Minibinder variants against the transcriptional antiterminator BglG

Target, BglG from Enterobacteriaceae: MKIAKILNNNVVVVQDERGREQVVMGRGLAFQKRVGEALDTALVEKVFALQSDELVRRLGELLSQIPLEVMTTCDRIIGLAAQRLGKLQESLYITLTDHCYFAIERQKNGLAIKNVLLWDIKRLYPKEFELGQEARAIIADA

Starting binder: SEKERERFRKFLNDVREELRKNEGNLTPEVKRSFRVAIIIGFVISPDIADEEQQKTVKELLELVKN

Here is the predicted structure of the unmutated complex.
Amino acid sequence: MKIAKILNNNVVVVQDERGREQVVMGRGLAFQKRVGEALDTALVEKVFALQSDELVRRLGELLSQIPLEVMTTCDRIIGLAAQRLGKLQESLYITLTDHCYFAIERQKNGLAIKNVLLWDIKRLYPKEFELGQEARAIIADA
Amino acid sequence: SEKERERFRKFLNDVREELRKNEGNLTPEVKRSFRVAIIIGFVISPDIADEEQQKTVKELLELVKN
């Protein structure tokens, strides 16, 4: 895999020999690297093999703005969702990641919430609700 | 705050747009993806959603129920 675009020190777009683009993330992955060079595979932490160039572009733009630690936290949350409830569509992964990033930046927890909708969700979608609560706890520790 | 409401509005708008792209092809797996994304997105910061946005969450969940 060769670097096609450097988005920041930790995020690159690579192209395989068939021309397919992937987003690759890892601490220091792009440090002192140039477009056209091969990746140091020991530094690769996550590879995003997306279905379309539009999704590669959207994820790349998002990841260029997000600190690596924040992205790792977001990916952890979505990884738990995928493990327990099934894989998200790629576009929803990107959408939820952006929203998780905002939630982490605000770092608010424990506000008193009177919310009939939370009660309805807990009743109708208990597995999804439980995961949401776990995600909230993860965000609070970040 | 107004910034918080605007960011949640962006989230809901993004979800609504993805739903439009999948209109007519809402398989059970696709519906589950939307339910998971909507519920996690709401539950991680439920305090930022005003009453109108909470109604929108409810509407979106109705569109993707089993």

All structures and binding effects described here were computed, and none was measured.

1. When Arg7Lys was modeled in binder helix 1, the complex was about as stable as with the starting design, which remained the parent (the best design so far). Lysine still lay against target Phe102 but lacked the arginine's salt bridge to target Asp98, suggesting that this bridge was dispensable.

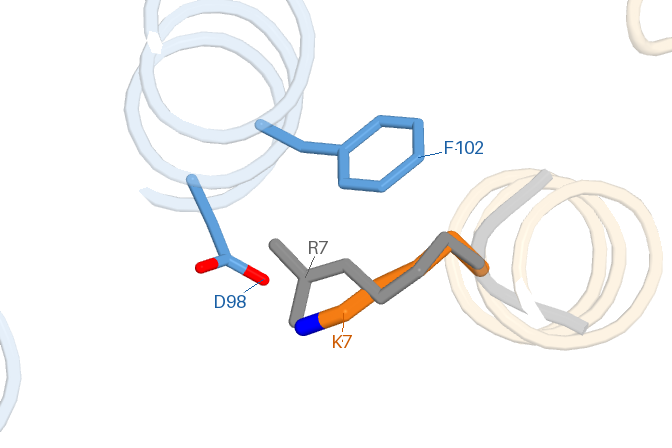
Arg7Lys beside target Asp98 and Phe102, with the old side chain gray, the new one orange and target residues blue. Here and below, any dashes link polar atoms that lie close in one sampled model; only those that persist from model to model count as bonds in the text.

2. Under Glu18Asp, Ile44Gly and Ile48Ser, predicted binding was far worse, and the parent was kept. The variant could not be placed reliably. In the parent, Glu18 reached target Arg58, Ser91 and Leu92, Ile48 leaned on target Arg106, and Ile44 nestled among target His99, Cys100, Ala103, Ala135 and Ile139. All three replacements were smaller, and glycine probably left that largely nonpolar pocket empty.

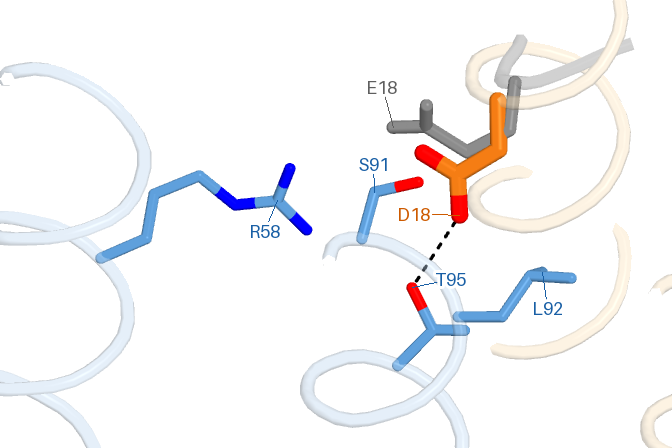
Glu18Asp with target Arg58, Ser91, Leu92 and Thr95.

3. The variant with Arg7Trp, Phe34Arg and Ser45Gly was predicted to bind less favorably than the parent and was dropped. Its position on the target was uncertain. The mutations removed the charge facing target Asp98, the ring against target Leu92 and the hydroxyl bonded to target Arg106, respectively. An arginine beside the nonpolar leucine was one plausible cost.

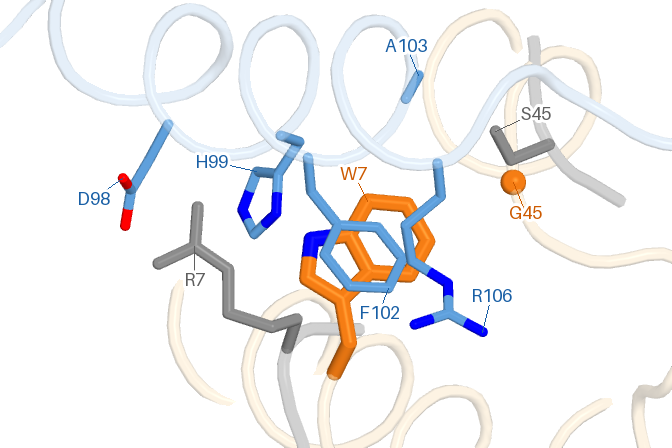
Arg7Trp and Ser45Gly near target Asp98, Phe102 and Arg106.

4. The predicted outcome of Glu4Asp for engagement of the target was an improvement, and this variant became the parent. The helix 1 residue kept its salt bridge to target Arg106 and now rested against that arginine instead of target Phe102. The shorter acid may have held the charge pair more snugly.

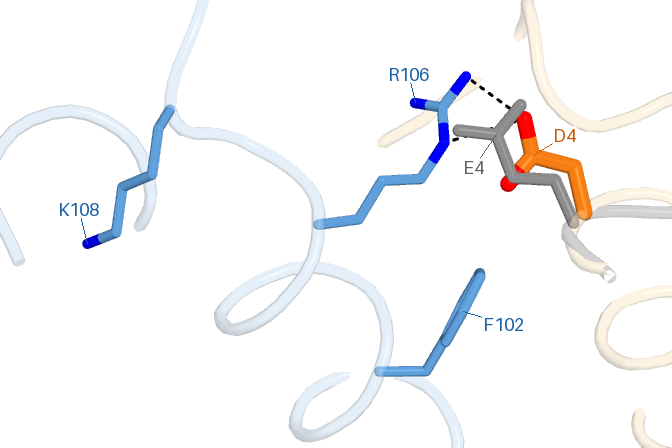
Glu4Asp with target Phe102, Arg106 and Lys108.

5. When Asp4Lys, Val15Ile and Lys58Arg were modeled together, the complex was destabilized, so the parent stood. Lys4 put a positive charge beside target Arg106, turning attraction into likely repulsion. Ile15 only grazed the target, as valine had. Arg58, in binder helix 3, gained a salt bridge to target Asp120, but several contacts elsewhere were lost.

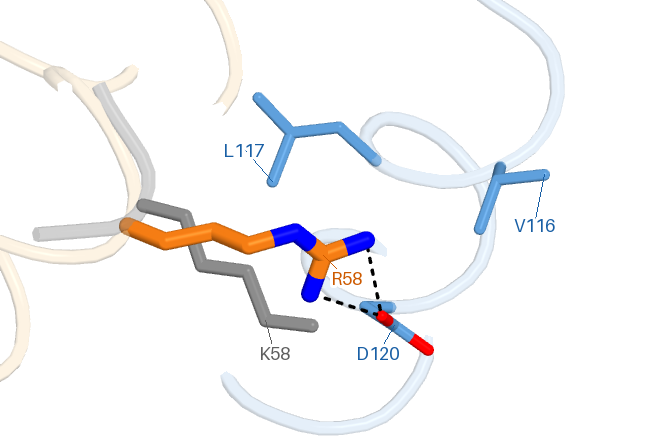
Lys58Arg with target Val116, Leu117 and Asp120.

6. Under Arg32His and Ala37Pro, modeled binding was much worse, and neither was retained. No dependable arrangement of the complex emerged. In the parent's helix 2, Arg32 hydrogen-bonded to the backbone of target Leu85, and Ala37 sat against target Leu92. Proline lacks the amide hydrogen a helix needs and may have distorted this central segment.

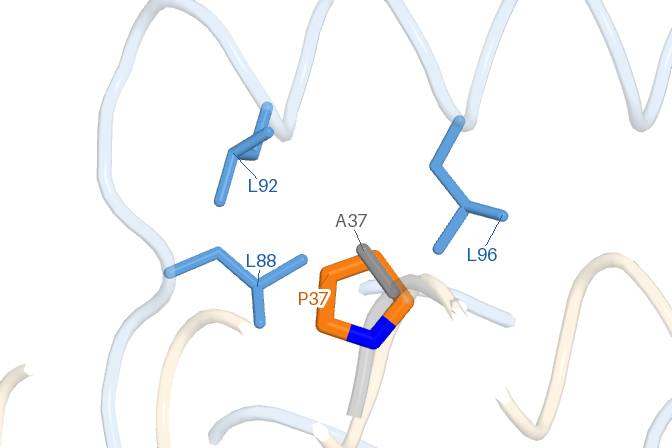
Ala37Pro with target Leu88, Leu92 and Leu96.

7. The Ser33Tyr variant was predicted to bind far less favorably than the parent and was discarded. The serine, in helix 2, had fitted against target Leu88 and hydrogen-bonded to the backbone of target Gln89. Tyrosine gave no trustworthy binding geometry, probably because its ring was too bulky so near this target loop.

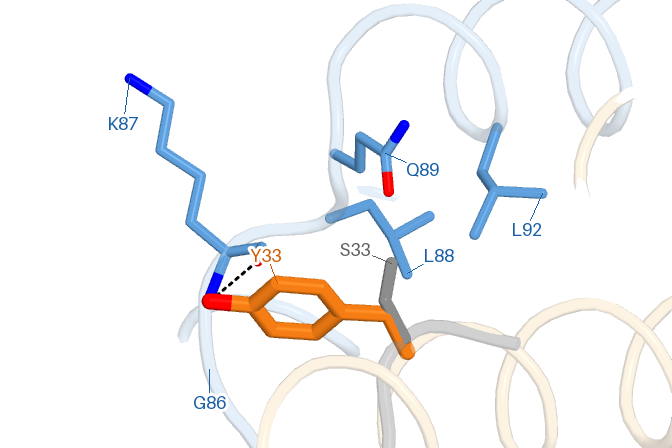
Ser33Tyr beside target residues Gly86 to Gln89 and Leu92.

8. Asp14Glu with Val36Ile brought a predicted improvement in engagement, and both passed into the new parent. The longer Glu14 added a hydrogen bond to target Thr95, although it stayed near the like-charged target Asp98. Ile36 kept valine's contacts with target Leu85 and Leu88 and extended to Gly86, while binder Phe11 gained target Leu96. Either mutation, or both, could have supplied the benefit.

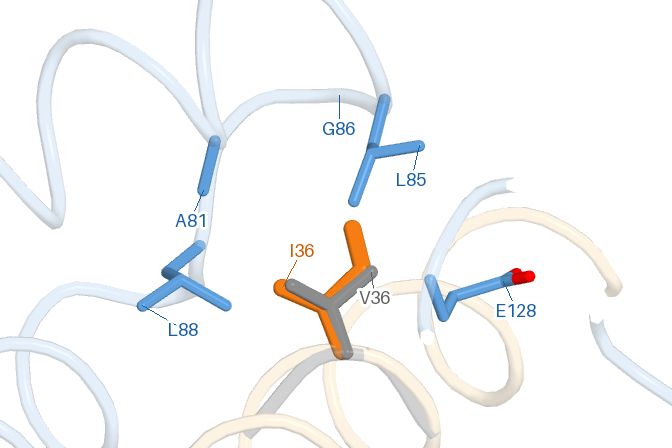
Val36Ile with target Ala81, Leu85, Gly86 and Leu88.

9. When Val43Thr was modeled, the stability of the complex was essentially unaffected, and the parent was retained. Threonine, similar in shape to valine, stayed against target Gly132 and exchanged target Gln133 for Leu118. This helix 2 site apparently tolerated a hydroxyl.

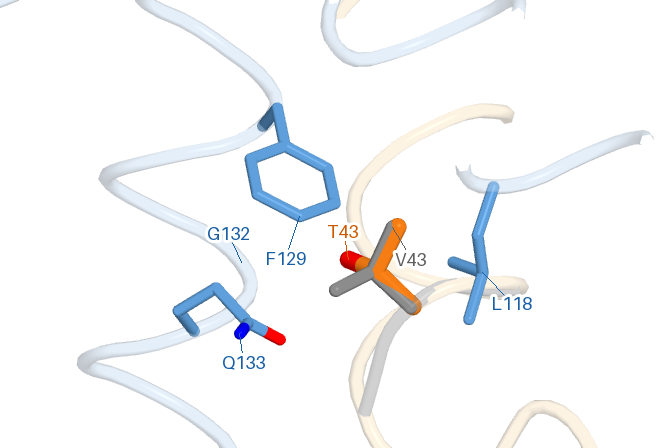
Val43Thr with target Leu118, Phe129, Gly132 and Gln133.

10. Under Asp4Asn and Ala37Asn, computed binding was far worse, and the variant was set aside. It could not be positioned with confidence. Asn4 lacked the charge that had paired with target Arg106, and Asn37 brought a larger, polar group to the spot where alanine met target Leu92. Both were plausible liabilities.

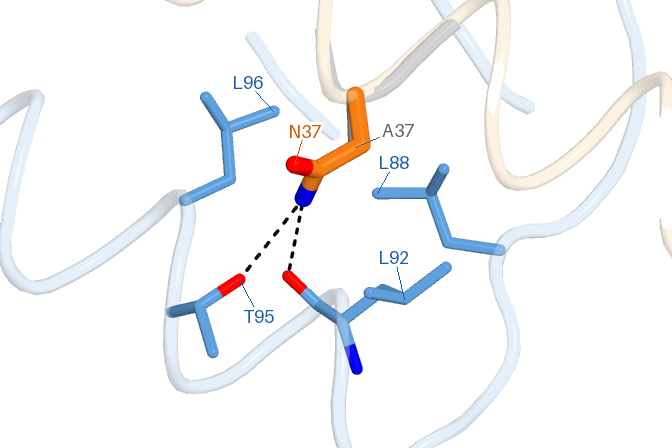
Ala37Asn with target Leu88, Leu92, Thr95 and Leu96.

11. In simulations, the variant with Ile44Val and Pro46Ala was predicted to bind about as favorably as the parent, which stayed in place. Val44 kept target Ala103, Ala135 and Ile139, gave up His99 and Cys100, and gained Arg136 and a backbone hydrogen bond to target Lys108. Ala46 touched target Leu118 as proline had. The end of helix 2 seemed to accept smaller nonpolar residues.

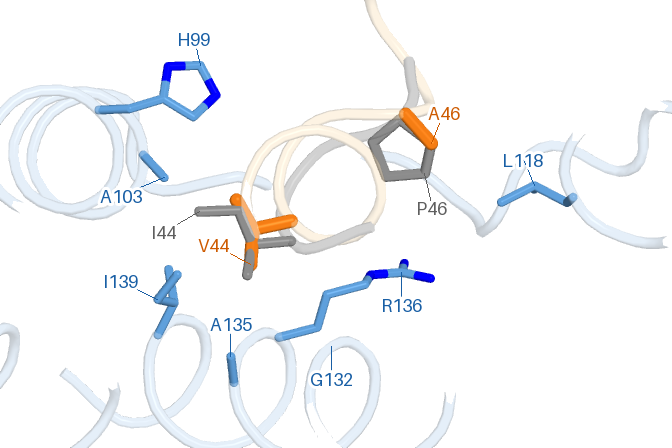
Ile44Val and Pro46Ala with target His99, Ala103, Leu118, Ala135, Arg136 and Ile139.

12. The predicted outcome of Gln54Ala with Leu61Ile, both in helix 3, was a large loss, and neither was kept. Alanine gave up glutamine's hydrogen bond to target Asn115 and most of its contact with target Leu117. Ile61 stayed on target Ile121 and added Tyr125. Binder Asp47 also lost its salt bridge to target Arg106, hinting at a shift that spread beyond the mutated sites.

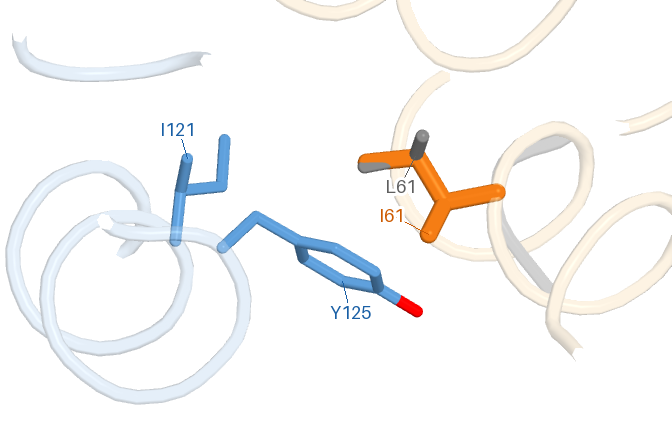
Leu61Ile with target Ile121 and Tyr125.

13. When Arg35Lys, Ile44Thr and Pro46Leu were modeled, the complex was strongly destabilized, leaving the parent unchanged. Lys35 still met target Tyr125, and Leu46 added target Arg136 to the existing Leu118 contact. Thr44 hydrogen-bonded to target His99 but lost Cys100, Ala103 and Ala135. Since the similarly sized valine had been tolerated, polarity in this pocket was a likely cause, though it was not tested alone.

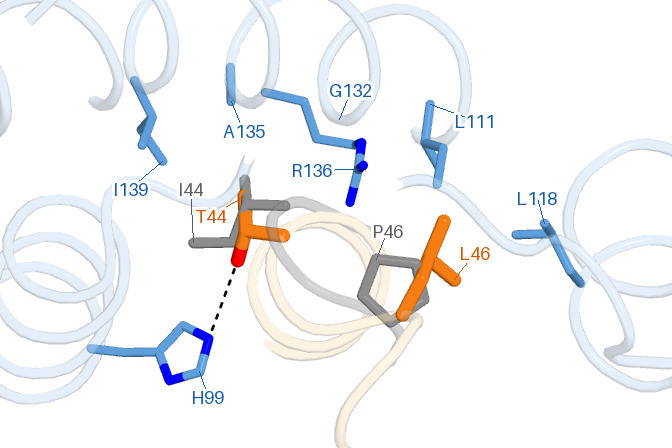
Ile44Thr and Pro46Leu with target His99, Leu118, Ala135, Arg136 and Ile139.

14. Under Arg7Met and Gly41Lys, predicted binding was far worse, and both were rejected. No reliable complex was obtained. Arg7 had lain against target Phe102, while the backbone of Gly41 hydrogen-bonded to target His99. So close an approach probably left no room for lysine, although the methionine may also have contributed.

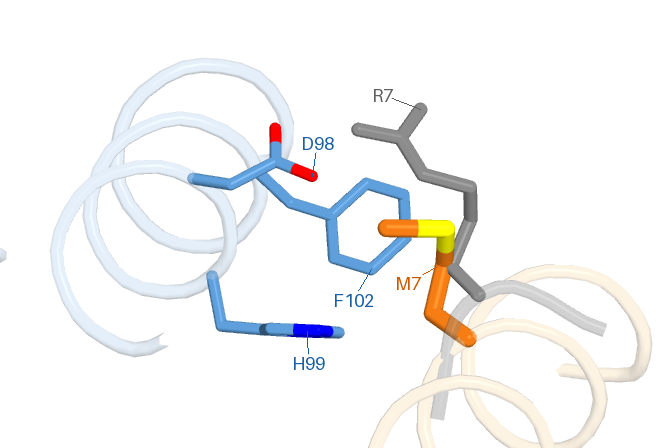
Arg7Met with target Asp98, His99 and Phe102.

15. The variant with Glu14Leu and Phe42Tyr was predicted to bind much less favorably than the parent and was not carried forward. Leu14 still touched target Thr95 but could not hydrogen-bond to it. Tyr42 kept the ring's contacts with target Leu117, Leu118 and Ile121 and added a hydrogen bond to target Asn115. These contacts did not readily explain so large a loss.

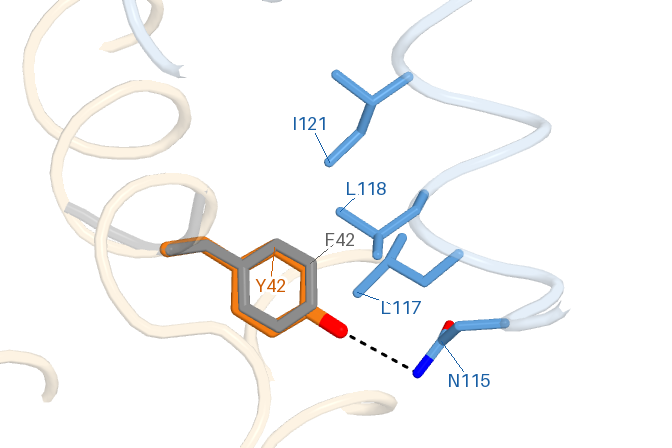
Phe42Tyr with target Asn115, Leu117, Leu118 and Ile121.

16. Arg32Gln, Val43Thr and Pro46Ala together improved predicted engagement and formed the next parent. Arg32 had by then only brushed target Leu85 and Gly86, whereas Gln32 hydrogen-bonded to target Glu128, which also gained a salt bridge from binder Arg35. Thr43 added contact with target Arg136, and Ala46 stayed on target Leu118. The latter two mutations had appeared in neutral variants, which pointed toward Gln32 without isolating its effect.

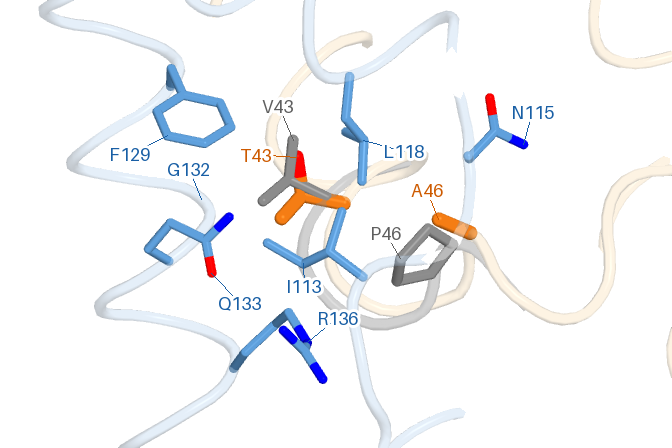
Val43Thr and Pro46Ala with target Leu118, Gly132, Gln133 and Arg136.

17. When Ile44Val and Leu63Lys were modeled, the complex was stabilized, and both were adopted. Val44 released target His99 and Cys100 but held Ala103, Ala135, Arg136 and Ile139, while binder Ile40 gained target Ile77. Position 63, in helix 3, had no persistent target contact with either side chain. Helix 2 may have settled differently, but the contacts left the source of the gain unclear.

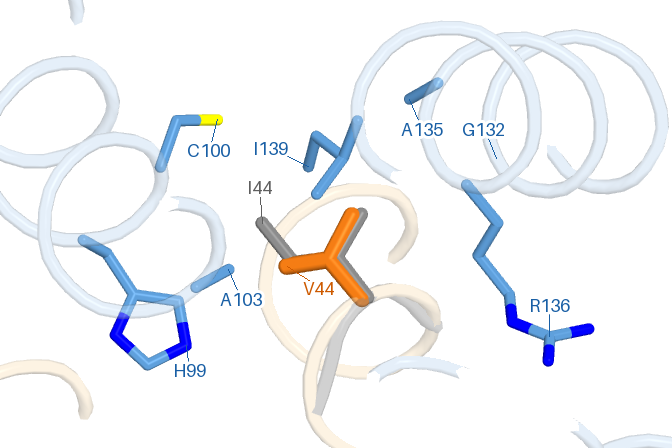
Ile44Val with target His99, Cys100, Ala103, Ala135, Arg136 and Ile139.

18. Under Phe11Ile, modeled binding was far worse, so the parent was kept. The helix 1 phenylalanine had spanned target Thr95, Leu96 and His99, whereas isoleucine met only His99 and Phe102. Despite some new contacts elsewhere, binder Lys10 lost its salt bridge to target Asp98, and binder Glu14 lost target Thr95. The broad ring probably held this helix in position.

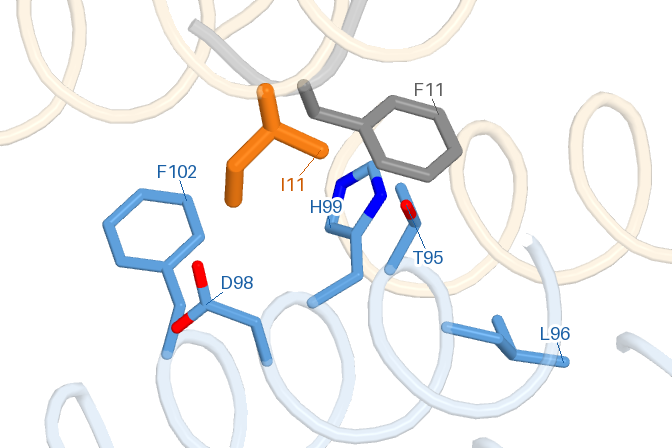
Phe11Ile with target Thr95, Leu96, Asp98, His99 and Phe102.

The best design was variant 17, which had a confidently modeled interface and was predicted to bind far better than the starting design. It carried Glu4Asp, Asp14Glu, Arg32Gln, Val36Ile, Val43Thr, Ile44Val, Pro46Ala and Leu63Lys.

Final binder: SEKDRERFRKFLNEVREELRKNEGNLTPEVKQSFRIAIIIGFTVSADIADEEQQKTVKELLEKVKN

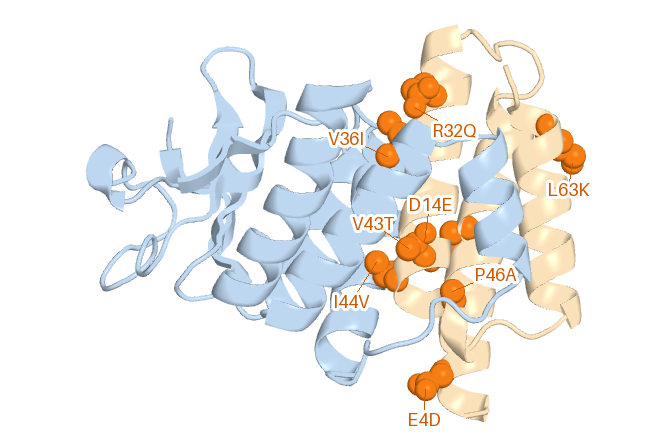
The final complex, with the target pale blue, the binder pale orange and side chains that differ from the start shown as orange spheres.

Overall, the predictions favored a binder whose helix 2 presented nonpolar side chains to the target: Ile36 at Leu85 and Leu88, Ile40 at Ile77, Leu96 and Leu131, Phe42 at Leu117, Leu118 and Ile121, and valine or isoleucine at position 44 near Ala103, Ala135 and Ile139. They favored small residues where this helix ran closest, namely Ser33, Ala37 and Gly41. In helix 1, they favored the aromatic Phe11 across target Thr95, Leu96 and His99, and a short acid at position 4 facing target Arg106. The preferred designs also paired binder Glu14 with target Thr95, and binder Gln32 and Arg35 with target Glu128, while helix 3 covered target Leu117 and Ile121.

The clearest changes to avoid, each predicted to be costly on its own, were a bulky ring at binder position 33 and loss of the ring at 11. Evidence from combined mutations also argued against removing the negative charge at 4, proline or asparagine at 37, a long side chain at 41, and glycine or a polar residue at 44.